The site on this Rieske domain-containing protein from Chloroflexota posed a problem of mixed chemistry. Formed mostly by loops, it placed basic and acidic side chains close to exposed valines, so a binder had to cover nonpolar surface while accommodating charges of both signs. The binder was a nanobody (VHH) of 112 residues, numbered sequentially along its chain. Nothing was measured: all structures and effects on binding were model predictions.

Target sequence: MASYNTVSIDLGPLSDFAKLPAPVEVRGWSYFLAQSRKGVYQLLSNVCPHRASPIVDWNGVFMCPDHGWRFEYTEGVCVNGPNARMVGFPVAVEDGRLIAELPDDFGPNAES

Starting nanobody: EVQLVESGGGLVQAGGSLRLSCVASGIDLDDGAQAWYRQPPGNERDWVATIYNDLTFYADSVKGRFTVSRDNAKNTLYLQMNSLEPEDTATYYCWDLEDKIWGQGTLVTVSS

Co-folded model of the target and the binder:
Amino acid sequence: MASYNTVSIDLGPLSDFAKLPAPVEVRGWSYFLAQSRKGVYQLLSNVCPHRASPIVDWNGVFMCPDHGWRFEYTEGVCVNGPNARMVGFPVAVEDGRLIAELPDDFGPNAES
Amino acid sequence: EVQLVESGGGLVQAGGSLRLSCVASGIDLDDGAQAWYRQPPGNERDWVATIYNDLTFYADSVKGRFTVSRDNAKNTLYLQMNSLEPEDTATYYCWDLEDKIWGQGTLVTVSS
Repeated sequence: MASYNTVSIDLGPLSDFAKLPAPVEVRGWSYFLAQSRKGVYQLLSNVCPHRASPIVDWNGVFMCPDHGWRFEYTEGVCVNGPNARMVGFPVAVEDGRLIAELPDDFGPNAES
Repeated sequence: EVQLVESGGGLVQAGGSLRLSCVASGIDLDDGAQAWYRQPPGNERDWVATIYNDLTFYADSVKGRFTVSRDNAKNTLYLQMNSLEPEDTATYYCWDLEDKIWGQGTLVTVSS
């Protein structure tokens, strides 16, 4: 049963993502598609890792407005002190398309 | 093959200044985020400052006294430390946030 708690989502062809980070919405949840300096893709959740506040893209960083934590664009690592990072989900390149692996039960998809 | 090498530490009297350098090889600093940390004797490493693109961030304890900068042509990160206090005594490390690589450190001793 644990092996079925993730889902693969086709985000589309790589050519659709000319500029990163890029906003991506999946099943009503917001993410940022990011790429590391080593070429690895991931979806970074916009849910702040400590307070669940929505993270926004503002002035060259991702920013959580609750406590002013700021995260850099490639891996979502906090740049202004806290030992923290945005929650990330893996993205692979398959036949020129970006395929994300997301938890099936993550977020408000539960509908209660 | 990625290396970060700190230098510029030493013994200085309170109120004095030092400039630390961190020379990188095997990575290009201008694409990422780099930080200075310090480890006081017998304590854990504490965050000091971060540079990310043209943005800088500082721990409250060093604001106004320390300045982080980067010379991309020399692939070198700097920390200018002014108005040094005995509490600034520590081994100072540079850190690349994405590659998660530490240098070997440079000791700064501030005498009263």

In the starting model, the nanobody's CDR1 and acidic CDR3 converged on target R37, while CDR2 lay across target V61, R70, E72 and V79. Framework residue W47 rested on target N80 and G81. Each design was made from, and compared with, the best sequence so far, called the parent sequence. Below, residues belong to the nanobody unless assigned to the target.

## Design 1: D31Y+L55V

D31 in CDR1 lay against target R37, and L55 in CDR2 grazed target N59, G60 and V61. With D31Y+L55V, predicted binding was much weaker. No reliable binding pose emerged. Removing an acid beside the arginine may have been costly, as may introducing a β-branched residue into CDR2, but the effects could not be separated.

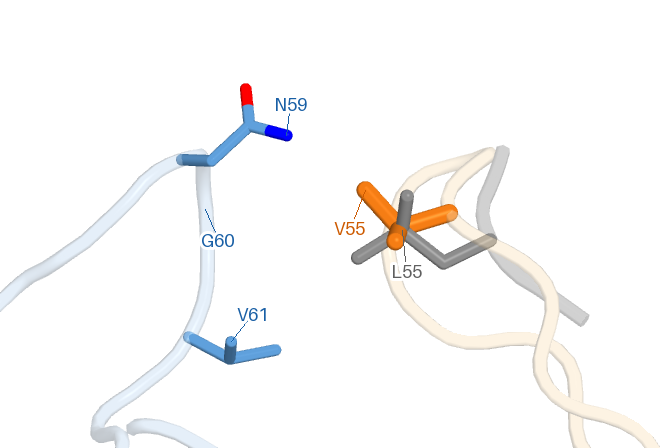
L55V is shown near target N59, G60 and V61, with the old side chain gray, the new one orange and target residues blue. Here and below, any dashes link polar atoms that lie close in one sampled model; the text counts only contacts that most of the models share.

## Design 2: D28R+L55D

D28R+L55D replaced the CDR1 aspartate whose backbone hydrogen-bonded to target R37, along with the peripheral L55. The pair was expected to reduce affinity sharply. The model could not place this nanobody with confidence. Plausibly, R28 brought positive charge too near the target arginine, or D55 was too polar for the neighborhood of target V61.

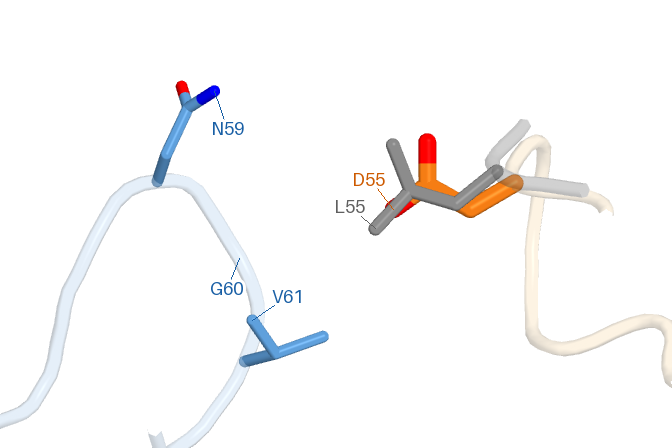
L55D is shown with target N59, G60 and V61.

## Design 3: T50L+E98H

T50 in CDR2 contacted target V79 and hydrogen-bonded to its backbone. E98 in CDR3 formed a salt bridge with target R37 and a hydrogen bond with target T74, while lying against the like-charged target E75. Predicted binding was greatly reduced by T50L+E98H, and the pose became uncertain. Leucine lacks threonine's hydroxyl and histidine lacks glutamate's negative charge, so either change could have removed a polar anchor.

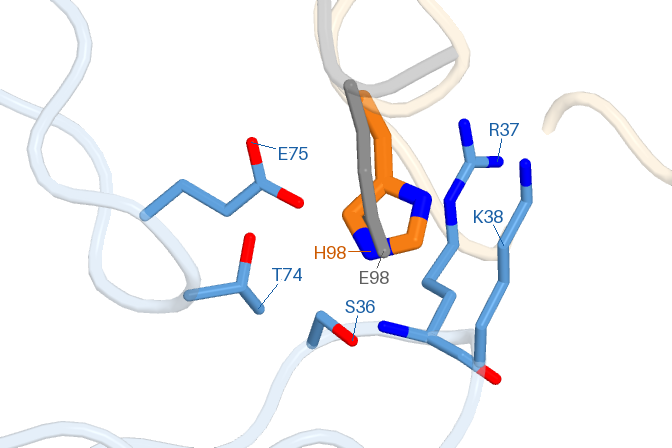
E98H is shown on the parent's pose with target S36, R37, K38, T74 and E75.

## Design 4: D96S+K100L

In CDR3, D96 formed a salt bridge with target R37, whereas K100 sat near the similarly charged target R85. D96S+K100L made predicted binding far weaker. No dependable complex was obtained. Any relief of repulsion at position 100 was apparently outweighed, although which change did the damage was unclear.

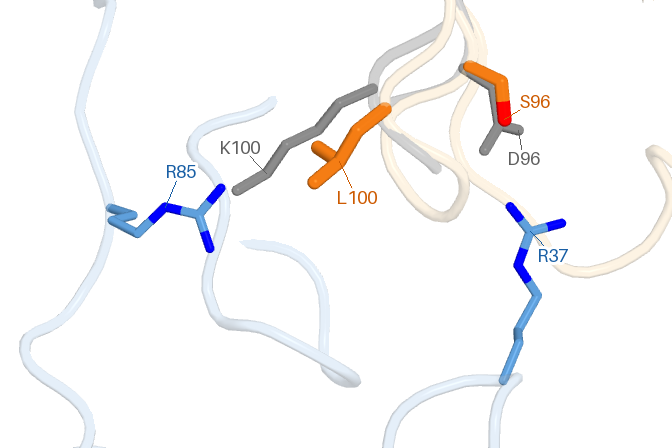
K100L and D96S are shown on the parent's pose with target R37 and R85.

## Design 5: D96I+D99E

D96I+D99E altered two CDR3 aspartates, both paired with target R37 and the latter also with target K38. Predicted binding was essentially unchanged, and the parent sequence was retained. I96 made no consistent contact, E99 only brushed target K38, and E98 lost its hydrogen bond to target T74 but also its unfavorable proximity to target E75. The aspartates' salt bridges therefore seemed dispensable here, suggesting that the lost D96 bridge did not alone explain design 4.

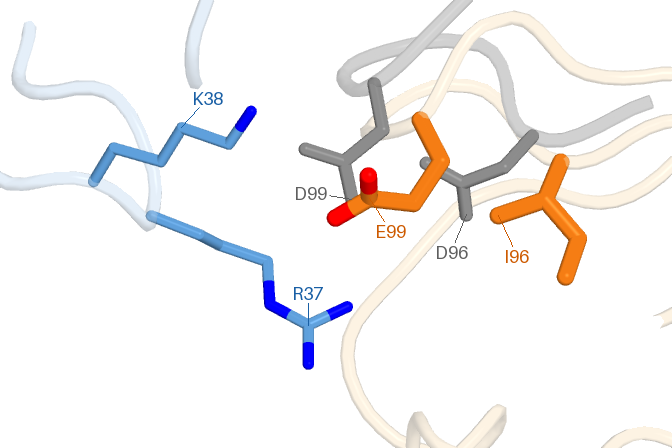
D99E and D96I are shown with target R37 and K38.

## Design 6: D28T+K100R

D28T+K100R addressed the backbone contact with target R37 and the lysine near target R85. Predicted binding stayed about the same, so neither change was carried forward. T28 preserved the hydrogen bond, as might be expected of a main-chain interaction, and R100 remained close to target R85. The interface chemistry had hardly altered.

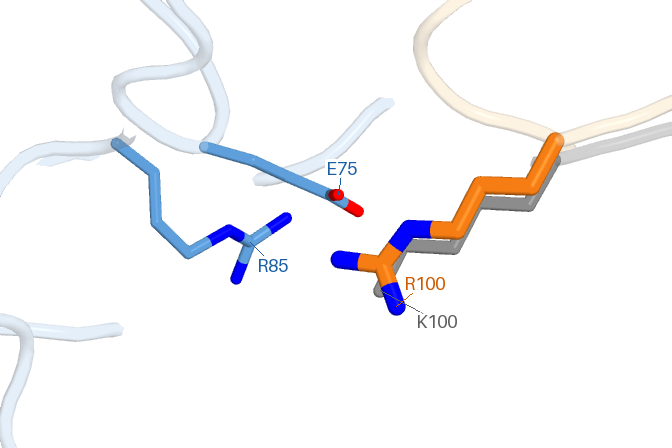
K100R is shown with target E75 and R85.

## Design 7: Y52E+L55N

Y52 in CDR2 lay against target V61 and E72 and hydrogen-bonded to the backbone of target Y73, while L55 skimmed the edge of the site. Y52E+L55N was expected to reduce affinity substantially. The binding mode was unresolved. Glutamate would have replaced a broad aromatic surface with a negative charge beside target E72, a likely penalty, though N55 may also have contributed.

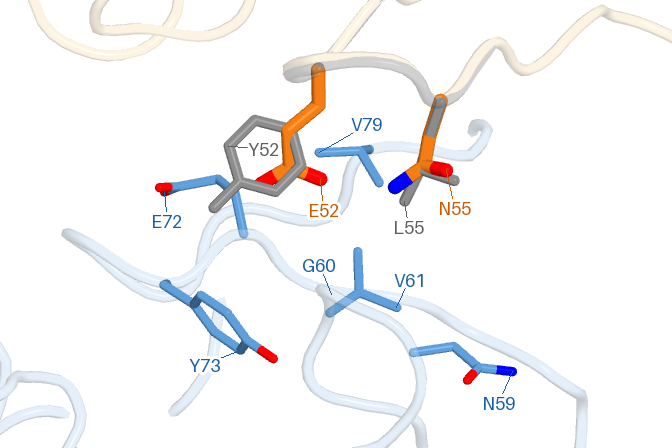
Y52E and L55N are shown on the parent's pose with target N59, G60, V61, E72, Y73 and V79.

## Design 8: Y52H+E98S

Y52H+E98S changed the same tyrosine and the glutamate linking target R37 and T74. Predicted binding was again much weaker, with no trustworthy pose. Histidine offers a ring but less reach than tyrosine, and serine is short and uncharged. Both may have fallen short of the original polar partners.

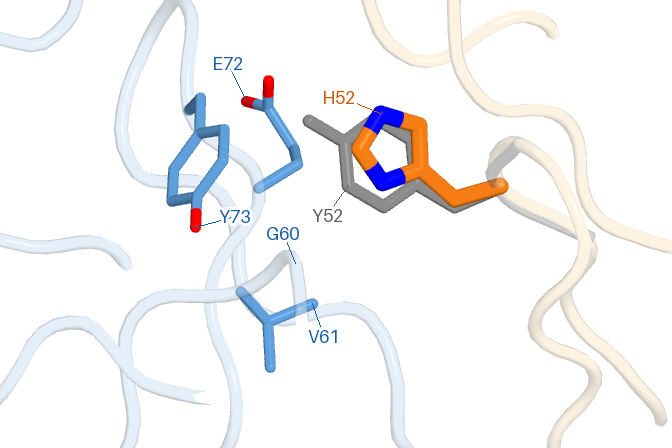
Y52H is shown on the parent's pose with target G60, V61, E72 and Y73.

## Design 9: L55G+L97Y

L97 in CDR3 covered target V77 and V79, whereas L55 made only glancing contact around target G60. For L55G+L97Y, predicted binding was severely reduced. The model settled on no clear arrangement. Glycine might have loosened CDR2, but this pair could not distinguish that from an effect of the larger side chain at position 97.

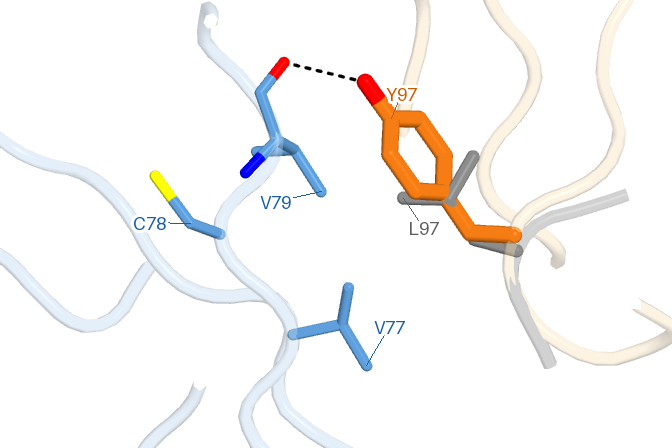
L97Y is shown with target V77, C78 and V79.

## Design 10: L55F+D99P

L55F+D99P enlarged the CDR2 leucine near target V61 and removed the aspartate paired with target R37 and K38. A large reduction in affinity was expected. No convincing pose was found. Since design 5 had tolerated losing the D99 salt bridges, proline's backbone constraint or phenylalanine's bulk seemed likelier causes. Every design altering L55 had fared badly, always with a second change, a pattern its marginal contacts did not explain.

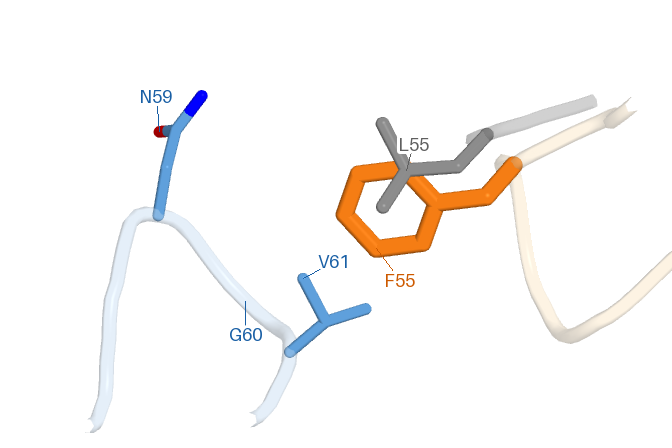
L55F is shown with target N59, G60 and V61.

## Design 11: D28T+L97Y

D28T+L97Y combined changes at the backbone contact with target R37 and the leucine over target V77 and V79. Predicted binding was improved, and this became the parent sequence. Y97 covered the same valines, while T28 only grazed the arginine. K100 gained a salt bridge to target E75, and E98 lost its hydrogen bond to target T74. A small rearrangement of CDR3 may have helped, though neither change could be credited alone. The tolerance of Y97 pointed toward L55G as the liability in design 9.

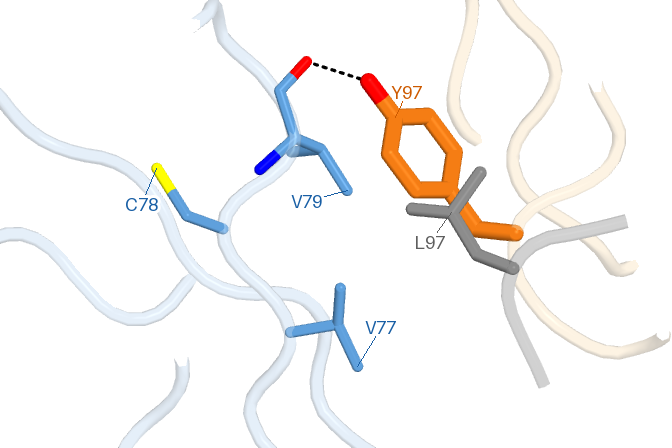
L97Y is shown beside target V77, C78 and V79.

## Design 12: Y52T+E98Y

Y52T+E98Y replaced the tyrosine spanning target V61, E72 and Y73 and the glutamate still paired with target R37. Predicted binding fell far below that of the parent sequence. The complex could not be modelled reliably. Threonine was probably too short to reproduce the tyrosine's contacts, and Y98 put a bulky neutral ring where an acid had been.

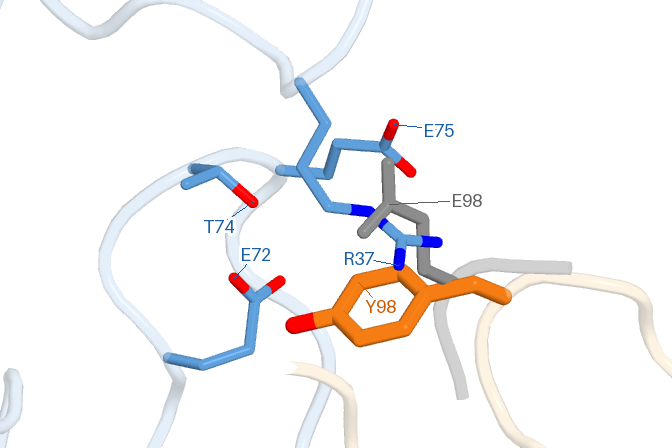
E98Y is shown with target R37, E72, T74 and E75.

## Design 13: G32E+K100N

G32 in CDR1 made only faint contact with target R37, and K100 now paired with target E75 while remaining near target R85. G32E+K100N was expected to reduce affinity greatly. Its pose was poorly defined. Asparagine could not preserve the salt bridge, and another carboxylate may have been unwelcome in an already acidic binding surface, despite the nearby arginine.

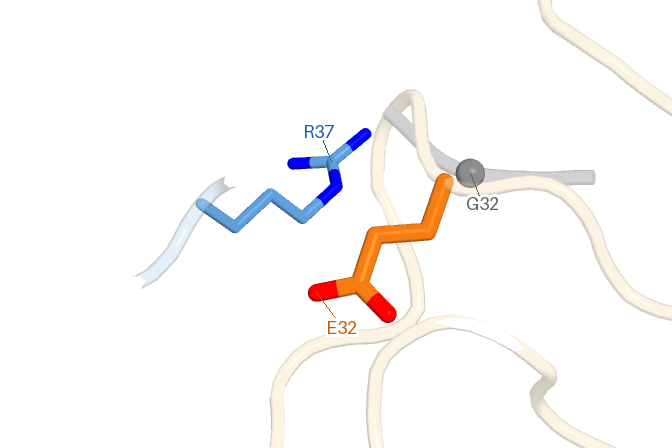
G32E is shown with target R37.

## Design 14: G32Y+F57W

G32Y+F57W enlarged both the glycine beside target R37 and the CDR2 phenylalanine resting on target R70, V79 and N80. Predicted binding was stronger, and both changes entered the parent sequence. Y32 lay against target R37 and T74, W57 extended the old contacts to target V61, and I27 now met target R37. E98 regained its hydrogen bond to target T74, but lost its salt bridge and approached the like-charged target E72. The larger rings probably covered previously unused surface, although their separate contributions were unknown.

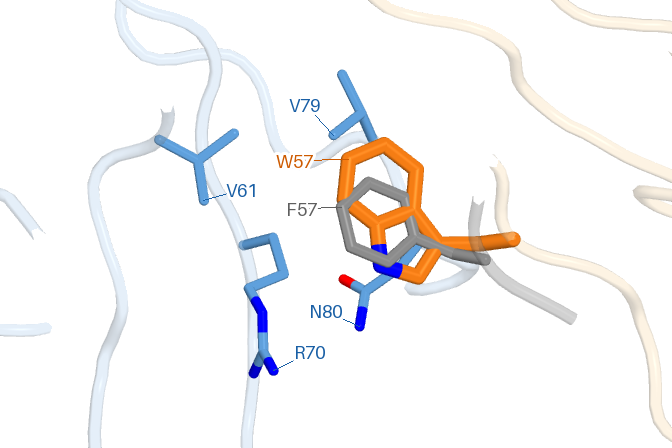
F57W is shown with target V61, R70, V79 and N80.

## Design 15: Y32L+Y52L

Y32L+Y52L exchanged two tyrosines for leucine, one contacting target R37 and T74, the other target V61, E72 and Y73. Predicted binding was much reduced. L32 kept contact only with target R37, and L52 only with target E72, without the hydrogen bond to target Y73. Other contacts present in the parent also vanished: the T28 backbone bond to target R37, L55 against target V61, and E98 against target S36. Hydrophobicity alone seemed insufficient to replace the reach and polar tip of tyrosine at one or both positions.

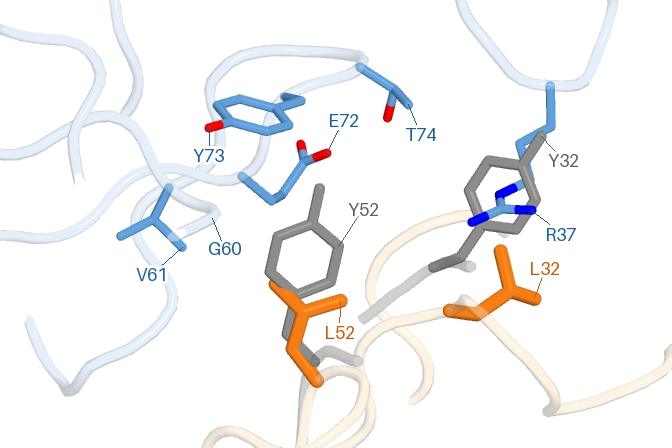
Y52L and Y32L are shown with target R37, G60, V61, E72, Y73 and T74.

## Design 16: Y97L+E98D

Y97L+E98D restored leucine over target V77 and V79 and shortened the neighboring acid. E98 had lain against target S36, R37 and E75, hydrogen-bonding to target T74 and the backbone of target R37. The pair was expected to enhance affinity and was kept. L97 covered the same valines, while D98 retained the glutamate's contacts and added a salt bridge to target R37, though it stayed near target E72 and E75. D99 also settled against the arginine, and L55 left target V61. The shorter acid may have positioned its charge better, but the reversion could also have contributed.

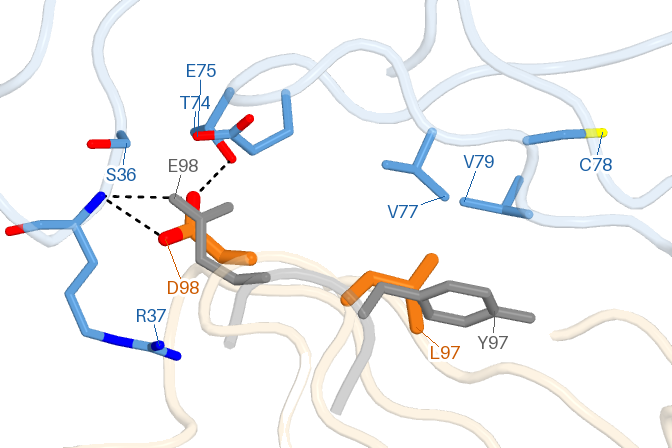
E98D and Y97L are shown with target S36, R37, T74, E75, V77, C78 and V79.

## What the predictions favored

Design 16 was the best overall, differing from the start by D28T+G32Y+F57W+E98D. Its predicted binding was far stronger than the starting nanobody's, with moderate confidence in the modelled interface.

Final nanobody: EVQLVESGGGLVQAGGSLRLSCVASGITLDDYAQAWYRQPPGNERDWVATIYNDLTWYADSVKGRFTVSRDNAKNTLYLQMNSLEPEDTATYYCWDLDDKIWGQGTLVTVSS

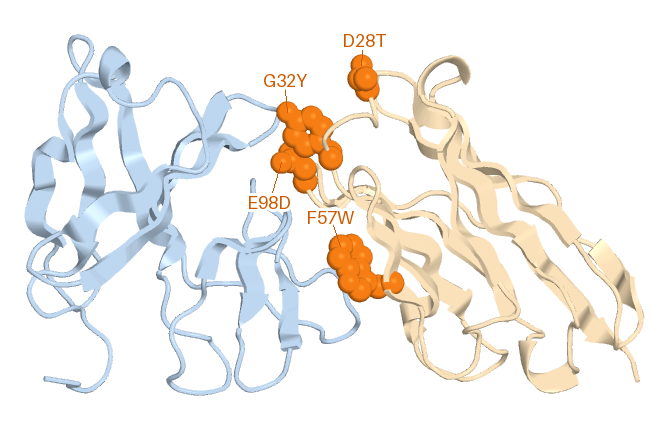
The final complex is shown with the target pale blue, the nanobody pale orange and side chains differing from the start as orange spheres.

The predictions favored a binder that surrounded target R37, with an aromatic side chain at position 32, a backbone hydrogen bond from position 28 and an acid at 98, aspartate in the best design. The salt bridges from D96 and D99 appeared less important. Around target V61 and V79, they favored broad nonpolar coverage from Y52, W57 and either leucine or tyrosine at 97, with W47 alongside. Hydrogen bonds from T50 and Y52 to the target backbone complemented that coverage, and a basic residue at 100 could pair with target E75.

Because changes always came in pairs, the cautions remained inferences. The predictions argued against shrinking Y52, removing the charge at 98 or 100, placing arginine at 28, glutamate at 32 or proline at 99, and replacing L55 merely because it made little contact.